# Substitutions in a minibinder against Excise

The target was Excise.

Target sequence: MQQHTSNEPFLMTLEDFAREAQVSLATARYWRQVGYGPRYARIGRRVMVQREEAREWLRQQFREA

Starting binder sequence: PSEEKKELLKRTAEQQVKDGVEVMKETGGLEKSTAEEIIETLVGVVEDLVDDDEDLAEIGEEYIEEEGITEDEFRDILKDEVVKALKEVLQ

In silico complex, binder last:
């Protein structure tokens, strides 16, 4: 059960993900092309990431440190 | 008639190539990749931008219509610009 039936959308754009990861959009585009990061999907025109998958991926980067 | 649109798309590709090469340098990807792999990656970056950016997508669609070319021909034009820009950056 999601405790935050929050106002946050299920998806975020690649721009949103870059902002949350604190990298440039250029870096995020490169990451997508080489398969680094959370799962990316193109939905219509936009490249999107599931918000929870992006957060989990980011948390895992800290565990590897 | 569409020269301004082509020039904008060219400058966009040039900027994406410059930015992408810098990212590749930072990650070690430039030294670990063949020229073909670098080109494919950068073409993908440019294509993603042109598809994802509403203004560039509109400009691209207008260019295709005005020139009477196919989408495949448009992608070839973008690829040609990426290759040119990469050669300049890597000299």
């Amino acid at each position: 059960m999601q405790q935050h039936t929050s106002n946050e959308p299920f998806l975020m754009t690649l721009e949103d993900f870059a902002r949350e990861a604190q990298v440039s959009l250029a870096t995020a585009r490169y990451w997508r092309q080489v398969g680094y990061g959370p799962r990316y999907a193109r939905i219509g025109r936009r490249v999107m990431v599931q918000r929870e998958e992006a957060r989990e991926w980011l948390r895992q980067q800290f565990r590897e440190a | 008639p569409s020269e301004e649109k082509k020039e904008l798309l060219k400058r966009t590709a040039e900027q994406q190539v410059k930015d992408g090469v810098e990212v590749m340098k930072e990650t070690g990807g430039l030294e670990k990749s063949t020229a073909e792999e670098i080109i494919e990656t950068l073409v993908g970056v440019v294509e993603d931008l042109v598809d994802d950016d509403e203004d560039l997508a509109e400009i691209g669609e207008e260019y295709i219509e005005e020139e009477g070319i196919t989408e495949d021909e448009f992608r070839d034009i973008l690829k040609d610009e990426v290759v040119k820009a990469l050669k300049e950056v890597l000299q």

All structures and outcomes described here reflect computed predictions of the interface, not laboratory measurements.

## The end of helix 2

The first mutant changed binder Leu49, which rested against target Arg29, to Gln. The predicted consequence was preserved binding, and the starting design remained the running best. Gln49 kept the contact, suggesting that this position tolerated a polar side chain.

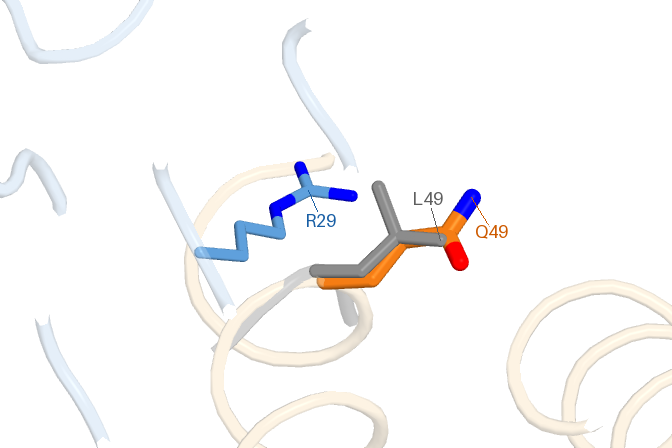
Leu49 to Gln, with the old side chain in gray, the new one in orange and target Arg29 in blue. These views use one predicted model apiece and draw its polar contacts as dashes; only those that persist from model to model count as bonds in the text.

Asp52 to Trp replaced a helix 2 residue that formed a salt bridge with target Arg29. The substitution was predicted to disfavor binding. Trp52 could not be placed reliably, although losing a negative charge beside an arginine was a plausible cost.

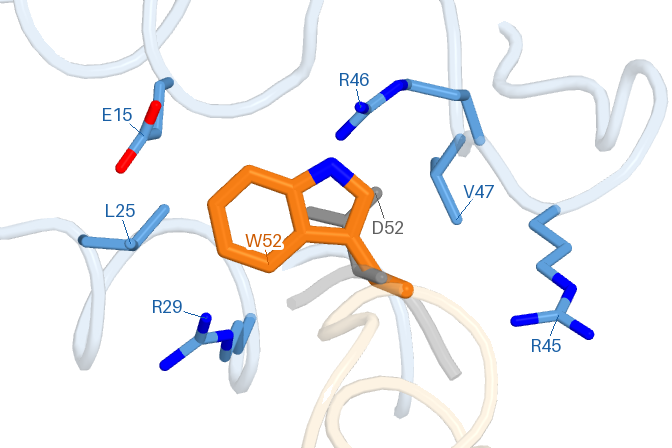
Asp52 to Trp, with target residues including Arg29, Arg45 and Arg46.

Asp52 to Glu lengthened the same partner of target Arg29 by one methylene group. With the running best as the baseline, it raised predicted affinity greatly and was carried forward. Glu52 kept the salt bridge, while binder Gln16 gained a hydrogen bond to Arg29 and binder Thr41 met target Gln33. The longer reach may have let the helices settle more favorably without separating the charges.

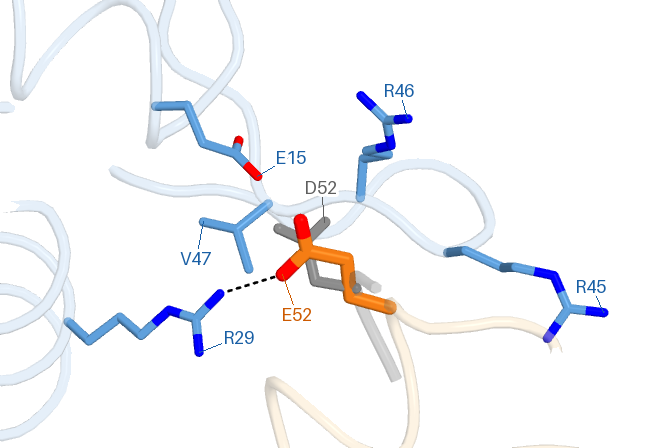
Asp52 to Glu, with target residues including Arg29, Arg45 and Arg46.

Asp51 to Ala shortened a helix 2 side chain lying against target Arg42. Modelled binding was diminished, and the mutant was set aside. Ala51 made a backbone hydrogen bond to target Arg45, which apparently did not offset the lost contact in this sequence background.

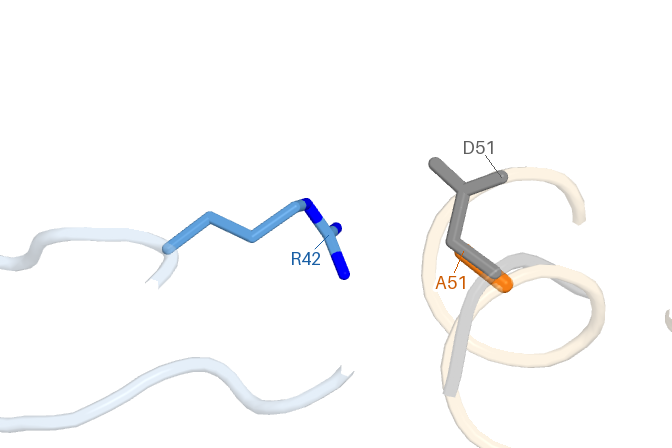
Asp51 to Ala beside target Arg42.

Glu52 to Tyr exchanged the binder's acidic partner of target Arg29 for an aromatic ring. Benchmarked against the running best, this mutant ranked far lower for predicted binding. Tyr52 lay against target Arg45, Arg46 and Val47 and hydrogen-bonded to the Val47 backbone. These contacts were probably a poor trade for the salt bridge.

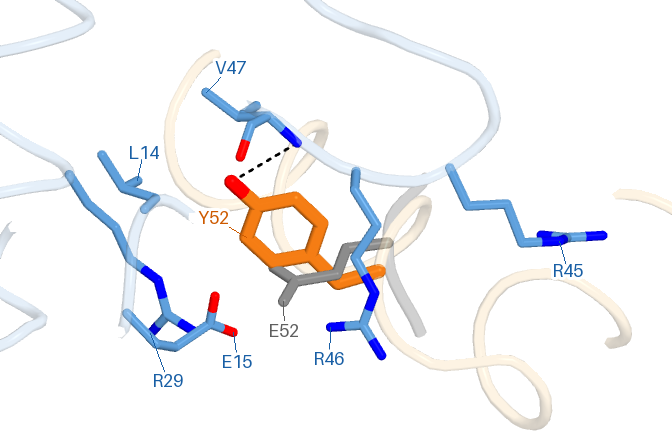
Glu52 to Tyr, with target residues including Arg29, Arg45, Arg46 and Val47.

## Along helix 2 and into the following loop

A double mutant in helix 2 combined Thr41 to Ile with Asp51 to Ala. Thr41 had contacted target Tyr30 and Gln33, and Asp51 target Arg42. The pair strengthened computed binding, and both substitutions entered the running best. Ile41 kept its neighbors and also reached target Val34, Ala51 made its backbone hydrogen bond to target Arg45, and binder Glu52 met target Arg46. Because Ala51 alone had been unfavorable, added hydrophobic packing by Ile41 was the likelier source of the gain, though Ile41 was not tested separately.

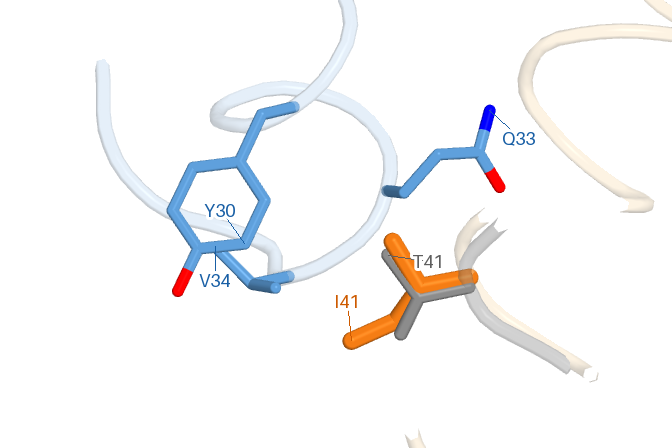
Thr41 to Ile beside target Tyr30, Gln33 and Val34.

Asp53 to Gln neutralized a binder loop residue that only grazed target Arg45. It had a neutral influence on predicted binding and was not retained. Gln53 stayed equally peripheral, and binder Glu52 lost its contact with target Arg46 at no evident cost.

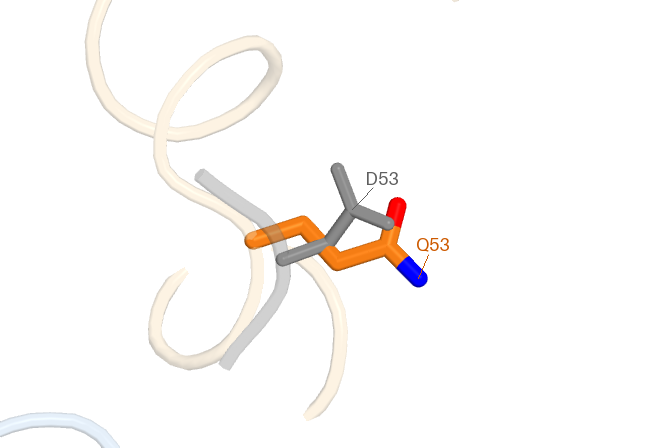
Asp53 to Gln, with no target residue close enough to be drawn.

Asp48 to His altered a helix 2 residue that formed salt bridges with target Arg32 and Arg42 and a hydrogen bond with target Gln33. Relative to the running best, it lowered predicted affinity sharply. His48 hydrogen-bonded to Arg32 and Gln33 but made no salt bridge, and binder Gly44 lost its backbone hydrogen bond to Gln33. Although binder Glu52 now paired with both arginines, it apparently could not replace a carboxylate at position 48.

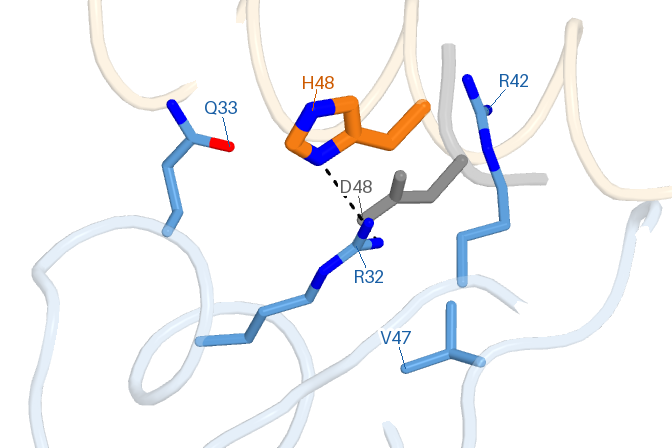
Asp48 to His among target Arg32, Gln33, Arg42 and Val47.

Val45 to Asn was paired with Ala51 to Asp, both in helix 2. Val45 had leaned on target Arg29, while the Ala51 backbone bonded to target Arg45. Modelled binding of this mutant was diminished. Asn45 still touched Arg29 and Asp51 formed a salt bridge with target Arg42, but binder Gln16 lost its hydrogen bond to Arg29. This comparison alone could not assign the decline to either substitution.

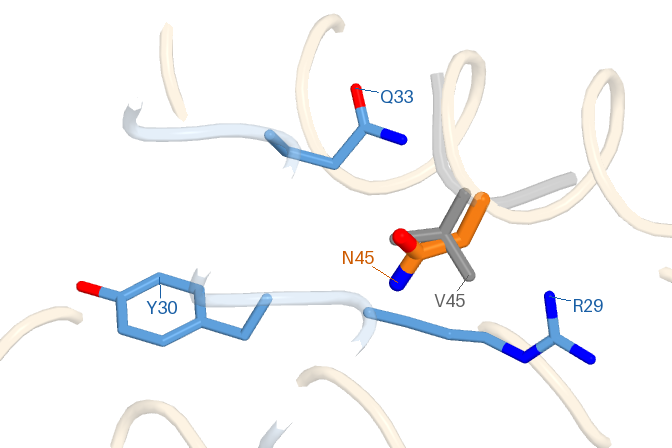
Val45 to Asn beside target Arg29, Tyr30 and Gln33.

## Helices 1 and 2 and their connecting loop

Val23 to Ile, in helix 1, accompanied Glu52 to Asp. Val23 had nestled against target Ala26, Thr27 and Tyr30, while Glu52 paired with target Arg29 and touched Arg46. The mutant ranked far below the running best for predicted binding. Ile23 kept the same neighbors, and Asp52 formed salt bridges with target Arg29 and Arg42 and a backbone hydrogen bond to Arg46. However, binder Gln16 lost its bond to Arg29, and binder Ile41 left target Gln33. This mirrored the earlier gains with Glu52 and suggested that the shorter acid contributed, although Ile23 may also have done so.

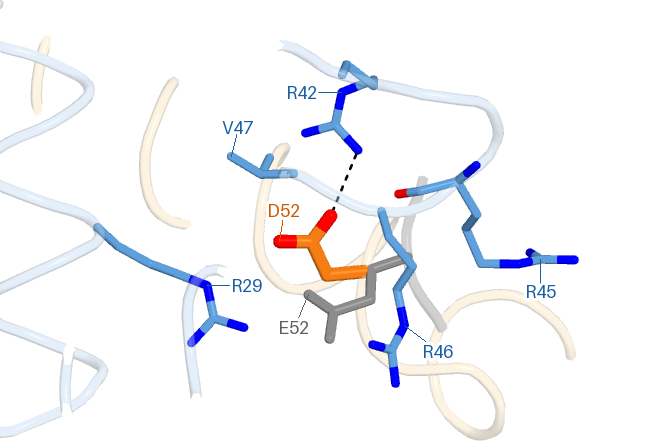
Glu52 to Asp, with target residues including Arg29, Arg42 and Arg46.

Gly29 to Glu added a side chain where the binder's loop just brushed target Tyr30. The computed consequence was weakened binding. Glu29 made fuller contact with Tyr30, while binder Glu52 lost touch with target Arg46. The contacts did not clearly explain the result; the loop may have needed glycine's backbone freedom.

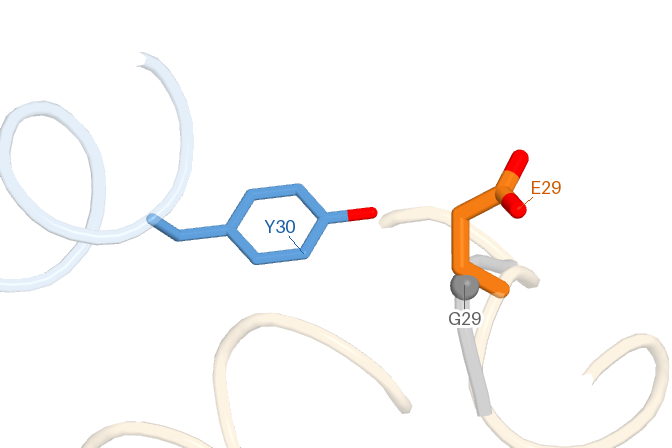
Gly29 to Glu beside target Tyr30.

Gly44 to Thr and Glu52 to Tyr were made together in helix 2. The Gly44 backbone had hydrogen-bonded to target Gln33, and Glu52 had engaged target Arg29 and Arg46. The combination was predicted to disfavor binding strongly. Neither new residue had a dependable modelled position. Tyr52 had already been costly alone, so the effect of Thr44 remained unresolved.

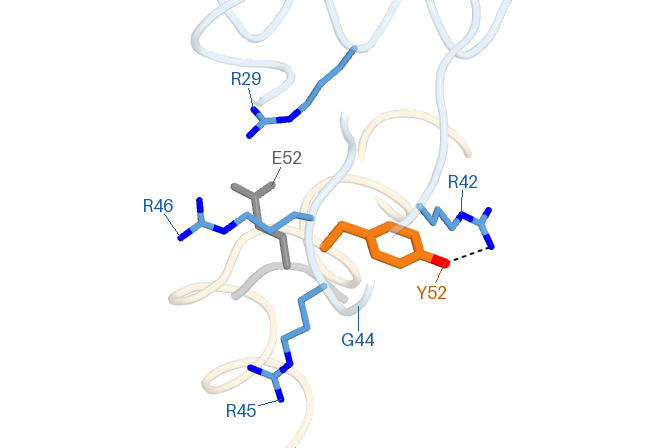
Glu52 to Tyr, with target residues including Arg29, Arg42, Arg45 and Arg46.

Val23 to Asn and Gly44 to Tyr altered, respectively, the binder's contact with target Ala26, Thr27 and Tyr30 and its backbone partner for target Gln33. With the running best as the baseline, they lowered expected affinity greatly. The resulting geometry was too uncertain to assign contacts. A polar group in a hydrophobic contact, a bulky ring where the helices approached closely, or both could have been responsible.

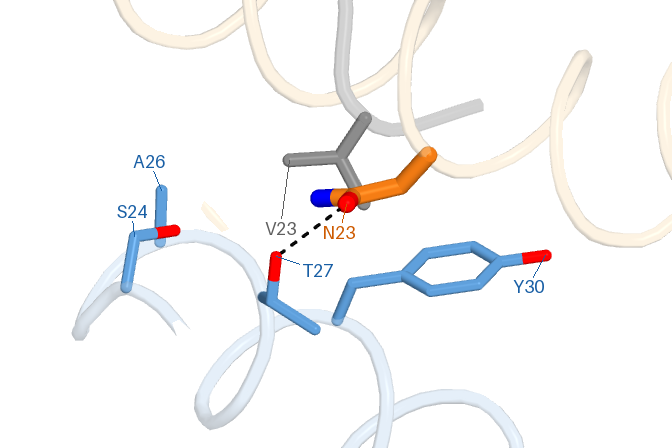
Val23 to Asn near target Ser24, Ala26, Thr27 and Tyr30.

## The middle of helix 2

Val45 to Asn, this time alone, changed a binder residue resting on target Arg29. Predicted binding was preserved, and the running best kept Val45. Asn45 hydrogen-bonded to target Gln33, perhaps offsetting the loss of binder Gln16's bond to Arg29. The earlier decline with Asn45 and Asp51 therefore probably arose from Asp51 or from the combination, implying that the preference at position 51 depended on context.

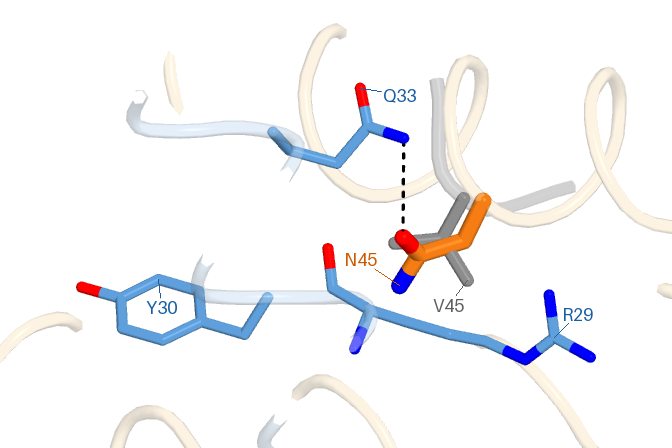
Val45 to Asn beside target Arg29, Tyr30 and Gln33.

Leu49 to Val shortened a binder side chain that by now made only marginal contact with target Arg29. Benchmarked against the running best, the mutant ranked higher for predicted binding and replaced it. Val49 sat against Arg29, although binder Glu52 no longer touched target Arg46. The compact, branched side chain may have fitted beside the arginine better than the longer Leu or Gln.

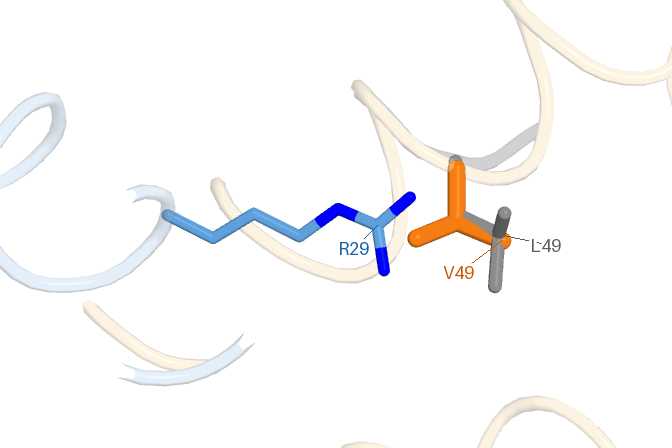
Leu49 to Val beside target Arg29.

Glu47 to Trp placed a large ring at a binder position that scarcely reached target Arg42. The predicted consequence was preserved binding, and the substitution was not kept. Trp47 made similarly slight contact, consistent with a position at the rim of the interface.

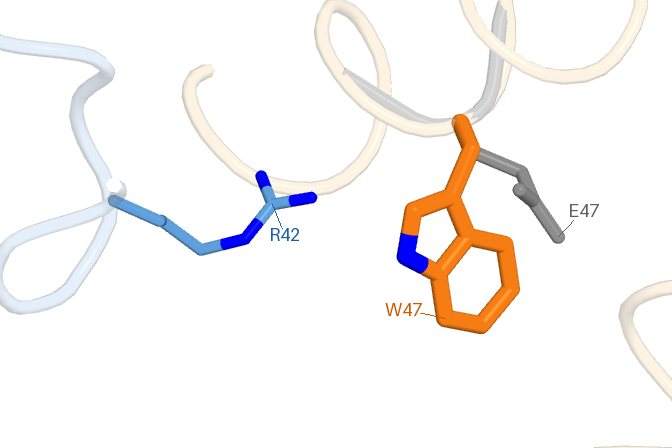
Glu47 to Trp beside target Arg42.

## The interface as a whole

The overall best design carried Thr41 to Ile, Leu49 to Val, Asp51 to Ala and Asp52 to Glu. It ranked far above the starting design for predicted binding, and its interface was modelled with confidence.

Final binder sequence: PSEEKKELLKRTAEQQVKDGVEVMKETGGLEKSTAEEIIEILVGVVEDVVAEDEDLAEIGEEYIEEEGITEDEFRDILKDEVVKALKEVLQ

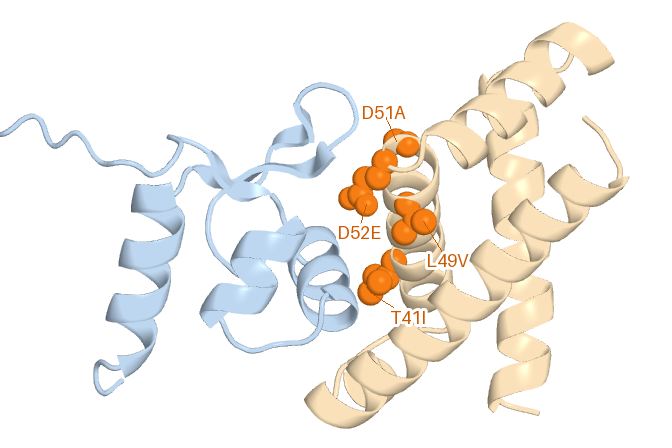
The final complex, with the target in pale blue, the binder in pale orange and side chains that differ from the start as orange spheres.

The predictions favored a binder that met the arginines of Excise with well-placed acids on helix 2: Asp48 for target Arg32, Arg42 and Gln33, and the longer Glu52 for target Arg29. They disfavored His at position 48 and Trp or Tyr at position 52, even where new contacts formed. Extra negative charge was not generally rewarded, since Glu at binder position 29 was unfavorable and the choice between Asp and Ala at position 51 varied with the background.

Around these acids, the favored design used mostly nonpolar packing. Binder Val23, Met24, Thr27 and Ile41 gathered around target Tyr30, with Ile41 extending to target Val34, while binder Val45 and Val49 lay against target Arg29. Binder Gly44 and Ala51 supplied backbone hydrogen bonds to target Gln33 and Arg45, respectively, and binder Glu54 also contacted Arg45. The predictions supported keeping binder Val23 and Gly44, although both were changed only in double mutants. Polar amides were tolerated without gain at binder positions 45 and 49, and the peripheral positions 47 and 53 were indifferent to the substitutions tried.